# Design review: a nanobody against a Psychromonas plasmid stabilization protein

The target was a plasmid stabilization protein from Psychromonas, or possibly one domain of it.

Target sequence: MSQVTIEYTETFSNSTDLAIMHLMRWNDELSVLDKVESTVDTFESAVNNNPLIYPVSPNLFDVAGISSIREANINGFKLLYEAEEQGEETLITALLLLGQKQSVKEQLTQHCLMYR

The starting binder was a nanobody (VHH) of 126 residues: QVQLVESGGGLVQPGGSLRLSCAASGFDDDYIRLIFMGWFRQAPGQGLEAVAAIGGNGGDTYYADSVKGRFTISRDNSKNTLYLQMNSLRAEDTAVYYCAALVLETDRPPGLRTYWGQGTLVTVSS

The site included a helix and adjoining loop from target Leu60 to Ile69, a helical stretch carrying Lys105, Leu108, Cys112 and Leu113, and strands bearing both acidic and hydrophobic residues. The nanobody met it with all three binding loops (CDR1, CDR2 and CDR3) and part of its framework. Residues are numbered sequentially along each chain, without an antibody numbering scheme.

All structures and binding effects described here were computed, and none was measured. Each candidate was made from the best design so far, called the reference, and compared with it.

1. The first candidate changed binder Ile35 to Val in CDR1 and Gly111 to Arg in CDR3. Ile35 had grazed target Leu60, Val63, Ala64, Ile66 and Leu108, and Gly111 had grazed Leu95. Predicted affinity increased relative to the start, and both edits were carried forward. The new residues kept those light contacts. Elsewhere, binder Arg108 gained a salt bridge to target Glu84, binder Leu48 and Leu104 settled against target Arg116 and Ile66 respectively, and binder Arg33 lost its hydrogen bond to target Ser68. The benefit may have been indirect, and neither edit could be credited alone.

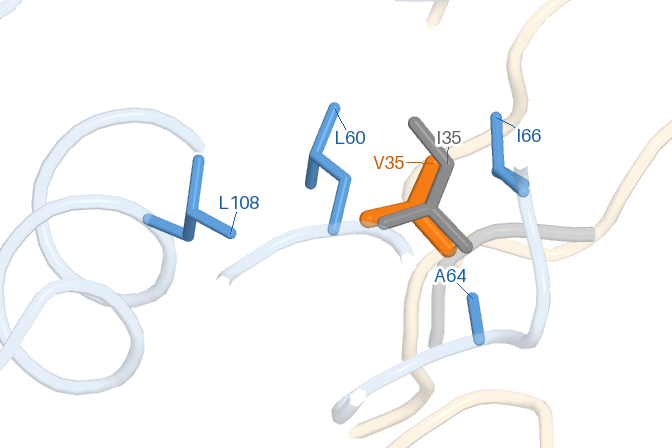
Binder Ile35 to Val, with the old side chain gray, the new one orange, and target Leu60, Ala64, Ile66 and Leu108 blue. These views use one predicted model apiece and draw its polar contacts as dashes; the description keeps to bonds found in a majority of the models.

2. In CDR2, binder Gly55 went to Ser and Asp60 to Ala. Gly55 had brushed target Val63, while Asp60 had lain against target Lys105 in a salt bridge. The pair brought a steep decline in predicted binding and was set aside. No reliable pose emerged. Alanine cannot pair with lysine's charge and serine needs more room than glycine, so either edit could have been responsible.

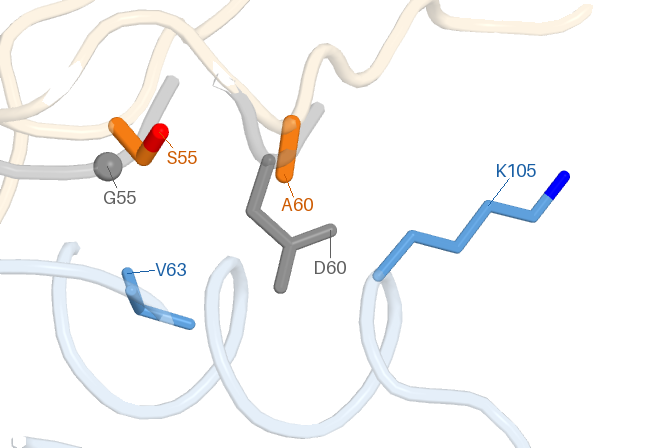
Binder Gly55 to Ser and Asp60 to Ala, with target Val63 and Lys105.

3. This candidate changed binder Leu104 to Thr in CDR3, where the leucine had rested on target Ile66 and Ile69. Binding was expected to be weaker, and the reference stood. The complex could not be modelled with confidence, but a shorter side chain bearing a hydroxyl was probably a poor partner for the isoleucines.

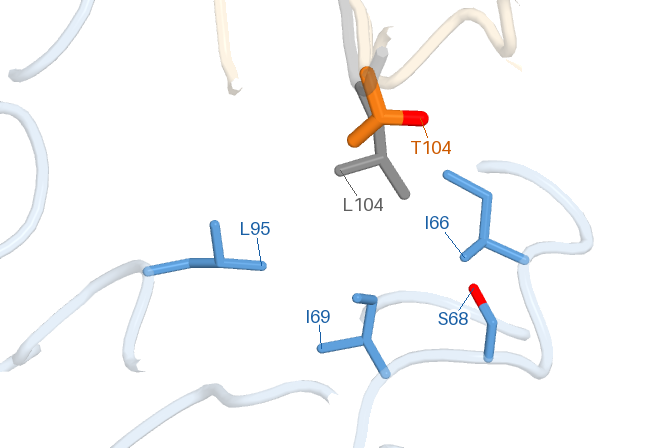
Binder Leu104 to Thr, laid onto the reference pose beside target Ile66, Ser68, Ile69 and Leu95.

4. Binder Val35 to Trp in CDR1 was combined with Thr61 to Ala in CDR2. Val35 had skimmed the hydrophobic patch around target Leu60 and Ile66, and Thr61 had no consistent target contact. The candidate was predicted to bind less tightly than the reference and was dropped. Its placement was uncertain. Tryptophan may have crowded the patch, although its effect was not separated from that of the alanine.

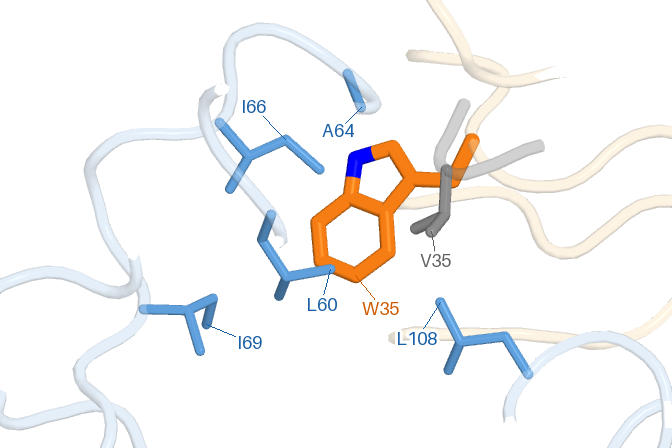
Binder Val35 to Trp, laid onto the reference pose among target Leu60, Ala64, Ile66, Ile69 and Leu108.

5. The edit was binder Phe36 to Leu in CDR1, whose ring had pressed against target Leu108, Thr109 and Cys112. Computed affinity improved, and this candidate became the reference. Leu36 retained only the contact with target Leu108, while binder Ala53 came to rest on target Thr109. Binder Asn57 lost packing and a hydrogen bond with target Val63, and binder Tyr98 lost its packing with target Arg116. The smaller hydrophobic side chain may have fitted the helix more comfortably, since the gain came despite these losses.

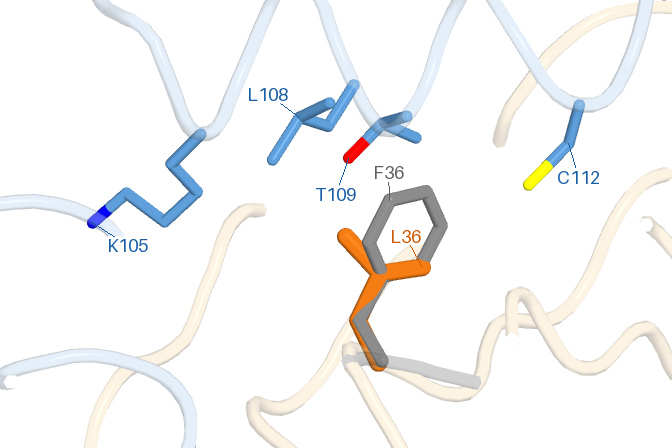
Binder Phe36 to Leu, with target Lys105, Leu108, Thr109 and Cys112.

6. Binder Leu34 to Phe in CDR1 came with Gly56 to Arg in CDR2. Leu34 had lightly met target Ala64 and Ile66, and Gly56 had shared a backbone hydrogen bond with target Val63. In the predictions this candidate performed far worse than the reference, which was retained. There was no dependable pose to inspect. Arginine may have disturbed a close backbone approach that glycine allowed, but the bulkier phenylalanine could also have contributed.

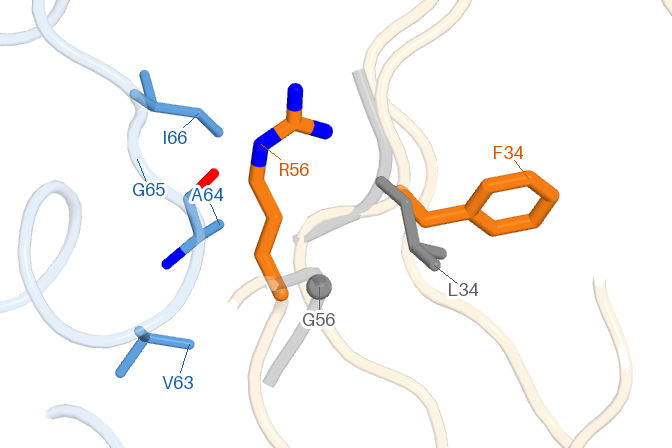
Binder Leu34 to Phe and Gly56 to Arg, laid onto the reference pose near target Val63, Ala64, Gly65 and Ile66.

7. This candidate changed binder Asp60 to Gly in CDR2 and Pro109 to Asn in CDR3. Asp60 had held the salt bridge to target Lys105, and Pro109 had just reached target Glu7 and Thr93. Predicted affinity decreased sharply, and neither edit was kept. The binder adopted a different pose, with Gly60 grazing target Met21 and Asn109 lacking a steady partner. Loss of the charge pair, greater flexibility in either loop, or both could have undone the earlier arrangement.

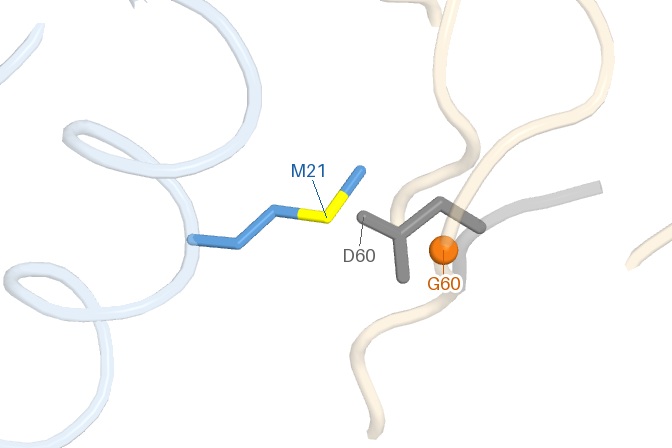
Binder Asp60 to Gly near target Met21, with the reference binder laid onto the new pose.

8. In CDR3, binder Leu102 went to Trp and Arg111 to Tyr. Leu102 had sat against target Leu108 and Cys112, while Arg111 had brushed target Leu95. The result was a large decline in modelled binding, so the reference stayed. No trustworthy pose was obtained. Tryptophan may have been too large for the space beside the helix, though removing the arginine's charge could have mattered too.

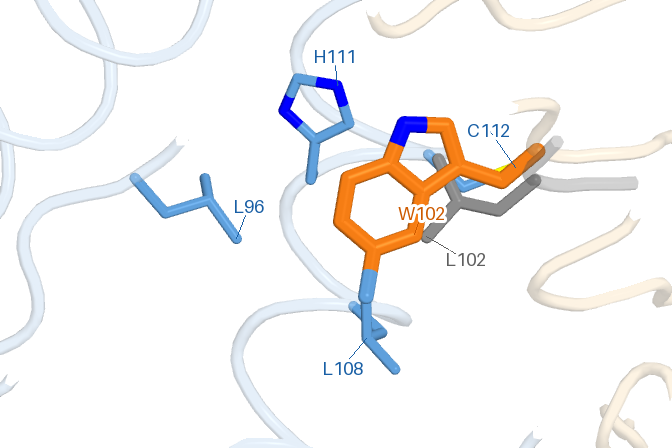
Binder Leu102 to Trp, with target Leu96, Leu108, His111 and Cys112.

9. The edits were binder Arg33 to Ile and Val35 to Ile, both in CDR1. Arg33 had leaned on target Ile66, and Val35 had lightly touched the surrounding hydrophobic patch. Much weaker binding was expected, and the pair was discarded. With the pose unresolved, contacts offered no explanation. One possibility was that branched isoleucine could not reproduce the long, flexible reach of arginine.

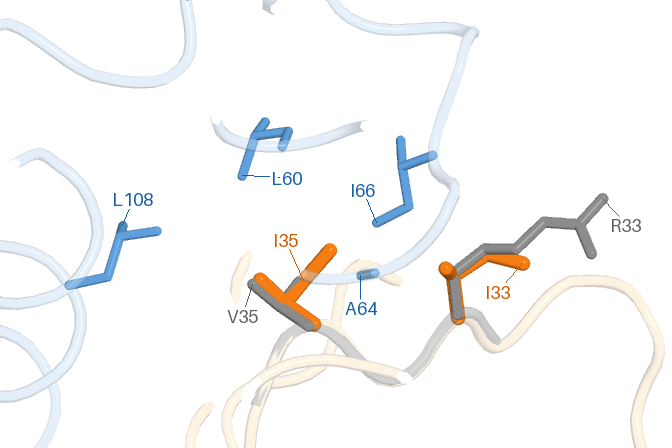
Binder Arg33 to Ile and Val35 to Ile, laid onto the reference pose with target Leu60, Ala64, Ile66 and Leu108.

10. This candidate changed binder Leu112 to Asn in CDR3, where the leucine had lain against target Leu96. It was predicted to bind far less tightly than the reference and was not kept. The binder could not be placed reliably. Asparagine is close to leucine in size but polar, which suggested that hydrophobic character mattered here.

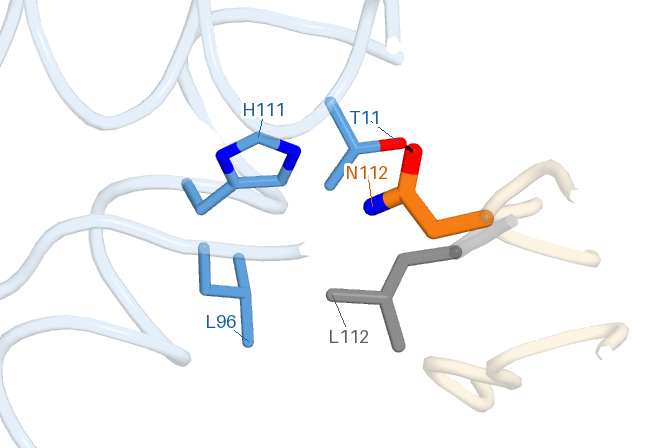
Binder Leu112 to Asn, with target Thr11, Leu96 and His111.

11. Binder Leu104 to Ile altered the CDR3 residue lying across target Ile66 and Ile69. Computed affinity was essentially unchanged, and the reference remained. Ile104 kept the packing with target Ile69 but not Ile66, while binder Leu112 picked up target Thr11. The position apparently tolerated different branching when size and hydrophobicity were preserved.

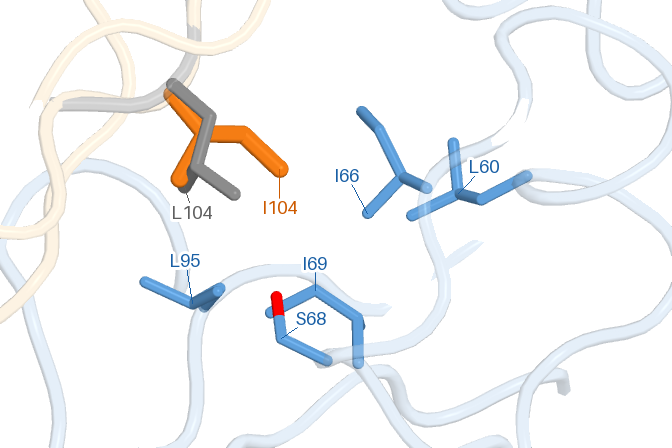
Binder Leu104 to Ile, with target Leu60, Ile66, Ser68, Ile69 and Leu95.

12. Binder Leu36 to Phe in CDR1 was paired with Asn57 to Gly in CDR2. Leu36 had contacted target Leu108, while Asn57 had hydrogen-bonded to the backbones of target Asp62 and Val63 and rested on Ala64. The candidate performed far worse in the predictions and was dropped. Phe36 again spanned target Leu108, Thr109 and Cys112, and Gly57 kept only the backbone bond to target Val63. Binder Ala53 left target Thr109, while binder Tyr98 gained packing and a hydrogen bond with target Arg116. Phenylalanine had already ranked below leucine here, and losing the asparagine side chain probably added to the cost.

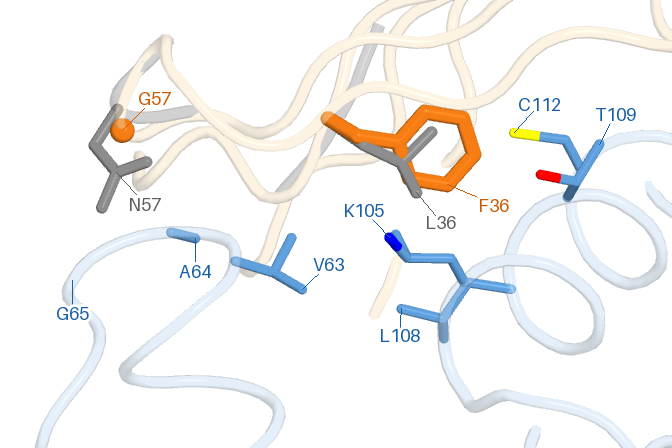
Binder Leu36 to Phe and Asn57 to Gly, with target residues including Val63, Ala64, Leu108, Thr109 and Cys112.

13. The edit was binder Leu112 to Trp, at the CDR3 position facing target Leu96. Predicted affinity fell far below that of the reference, so leucine stayed. The tryptophan reached target Thr11, Leu60, Leu95 and Leu96, and this broader contact did not explain the loss. Accommodating the large ring may have strained the loop.

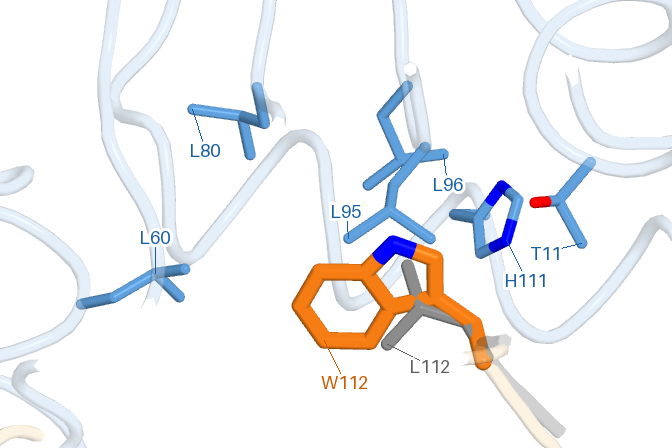
Binder Leu112 to Trp, with target Thr11, Leu60, Leu80, Leu95, Leu96 and His111.

14. This candidate combined binder Val35 to Trp in CDR1 with Thr61 to Pro in CDR2. Val35 had skimmed the patch around target Leu60, and in this reference the Thr61 backbone had hydrogen-bonded to target Lys105. Together they produced a large decline in predicted binding and were set aside. No convincing pose emerged. Crowding by tryptophan was again plausible, and proline may also have distorted the backbone facing the lysine.

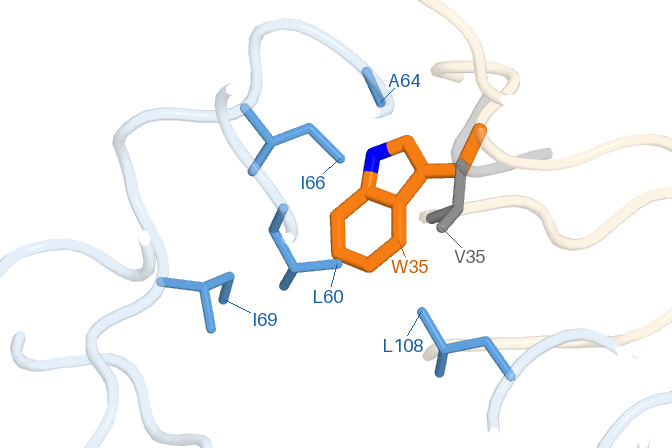
Binder Val35 to Trp, overlaid on the reference pose with target Leu60, Ala64, Ile66, Ile69 and Leu108.

15. Binder Leu104 to Gly changed the CDR3 residue that had covered target Ile66 and Ile69. Binding was expected to be much weaker, and the reference stood. Although the pose was uncertain, the series suggested a need for hydrophobic bulk: isoleucine matched leucine, threonine fell short, and glycine fell far short. Glycine may also have loosened the loop.

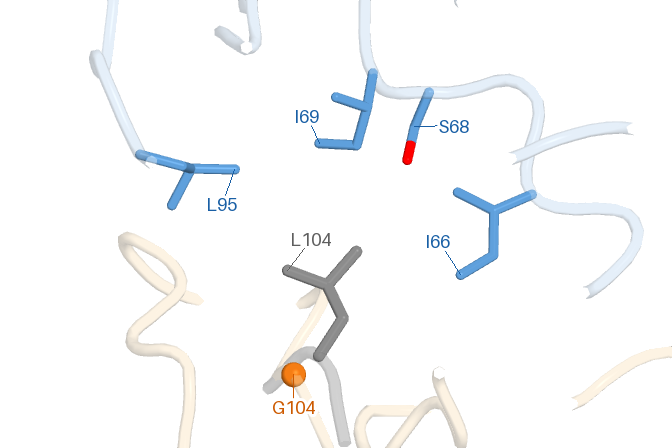
Binder Leu104 to Gly, laid onto the reference pose beside target Ile66, Ser68, Ile69 and Leu95.

16. The edit was binder Leu102 to Ala in CDR3, opposite target Leu108 and Cys112, both of which the leucine had contacted. This candidate was predicted to bind less tightly and was not kept. Ala102 had no consistent partner, the pose shifted, and binder Ala53 and Tyr62 lost their packing with target Thr109 and Lys105 respectively. The leucine probably helped seat the binder along this helix.

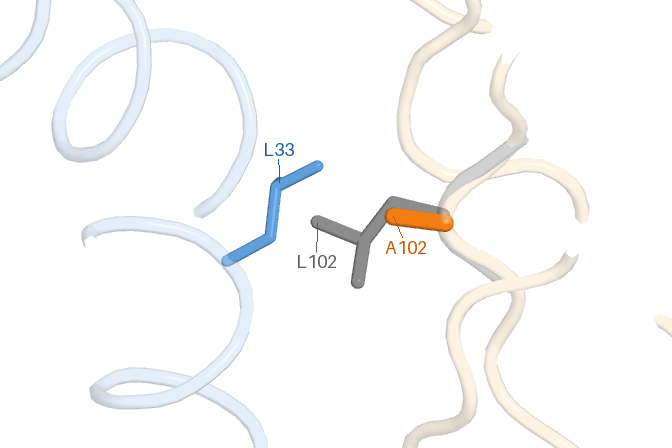
Binder Leu102 to Ala, with target Leu33 drawn and the reference binder laid onto the new pose.

17. This candidate changed binder Pro110 to Ser in CDR3, where the proline had rested on target Glu82, Thr93 and Leu95. Computed affinity improved greatly, and it became the reference. Ser110 hydrogen-bonded to target Glu82, and neighbouring binder Arg111 formed a salt bridge with target Glu7. Binder Leu36 and Tyr98 also gained packing with target Thr109 and Arg116 respectively. Serine offers a hydrogen bond donor that proline lacks, and its freer backbone may have let the loop fit the acidic strands better.

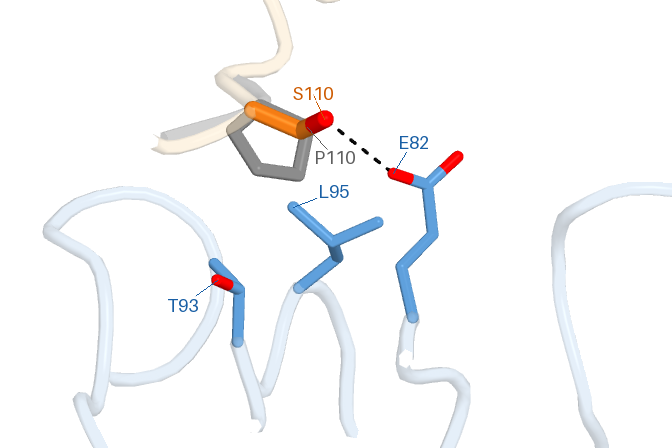
Binder Pro110 to Ser, with target Glu82, Thr93 and Leu95.

18. Binder Val35 to Ile changed the CDR1 residue that had grazed target Leu60, Val63, Ala64, Ile66 and Leu108. In the predictions it performed on par with the reference, so valine stayed. Ile35 sat more closely against target Leu60 and Ile66 without evident benefit. This hinted that the accompanying edits drove the outcomes of candidates 1 and 9, although their backgrounds differed.

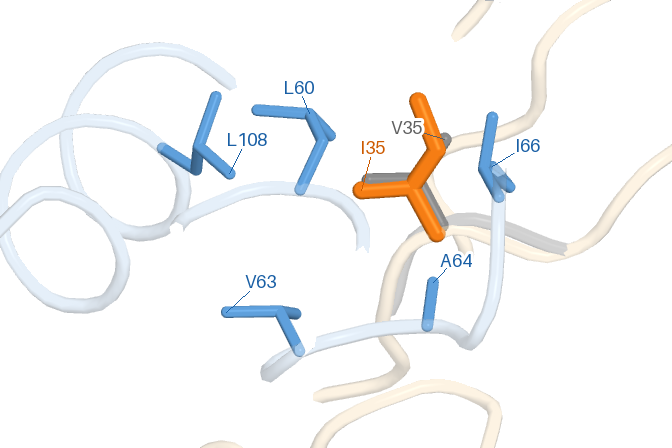
Binder Val35 to Ile, with target Leu60, Val63, Ala64, Ile66 and Leu108.

The best design overall was candidate 17, which carried Ile35 to Val, Phe36 to Leu, Pro110 to Ser and Gly111 to Arg. Its predicted binding ranked far above that of the start, and its interface was modelled with confidence.

Final sequence: QVQLVESGGGLVQPGGSLRLSCAASGFDDDYIRLVLMGWFRQAPGQGLEAVAAIGGNGGDTYYADSVKGRFTISRDNSKNTLYLQMNSLRAEDTAVYYCAALVLETDRPSRLRTYWGQGTLVTVSS

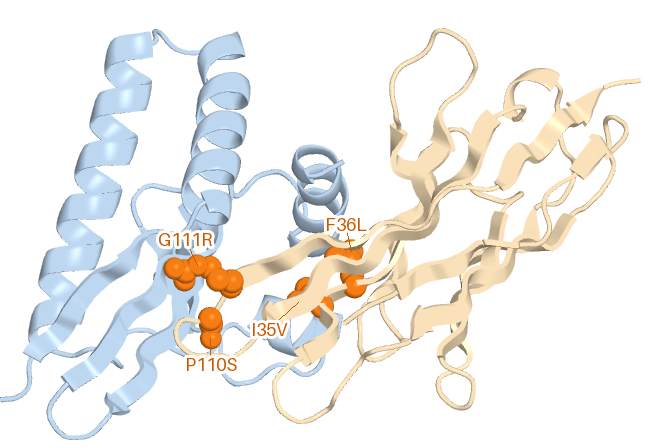
The whole final complex, with the target pale blue, the binder pale orange, and side chains that differ from the start as orange spheres.

Against this target, the predictions favored medium-sized aliphatic side chains at the hydrophobic centre of the site. Binder Leu36 and Leu102 met target Leu108, binder Leu104 covered target Ile66 and Ile69, and binder Leu112 met target Thr11 and Leu96. Isoleucine served about as well at binder position 104, and either valine or isoleucine suited position 35. Framework Phe40, Leu48, Tyr98 and Trp116 covered the target from Thr109 to Arg116, but were never varied.

Around that centre, the predictions favored complementary polar groups. Binder Ser110, which had the clearest individual support, paired with target Glu82, while binder Arg108 and Arg111 paired with target Glu84 and Glu7. In CDR2, Gly56 and Asn57 bonded to the target backbone at Val63 and Asp62, and binder Asp60 paired with target Lys105. These CDR2 residues, like binder Arg33 against target Ile66, were changed only in paired edits, so the case for keeping each was less certain.

The predictions disfavored small or polar replacements for the CDR3 leucines, phenylalanine at binder position 36 and tryptophan at 112. Candidates with tryptophan at 35 or 102 also ranked lower, though each carried a second edit. A close match in size and polarity was generally favored over a larger side chain that touched more of the target.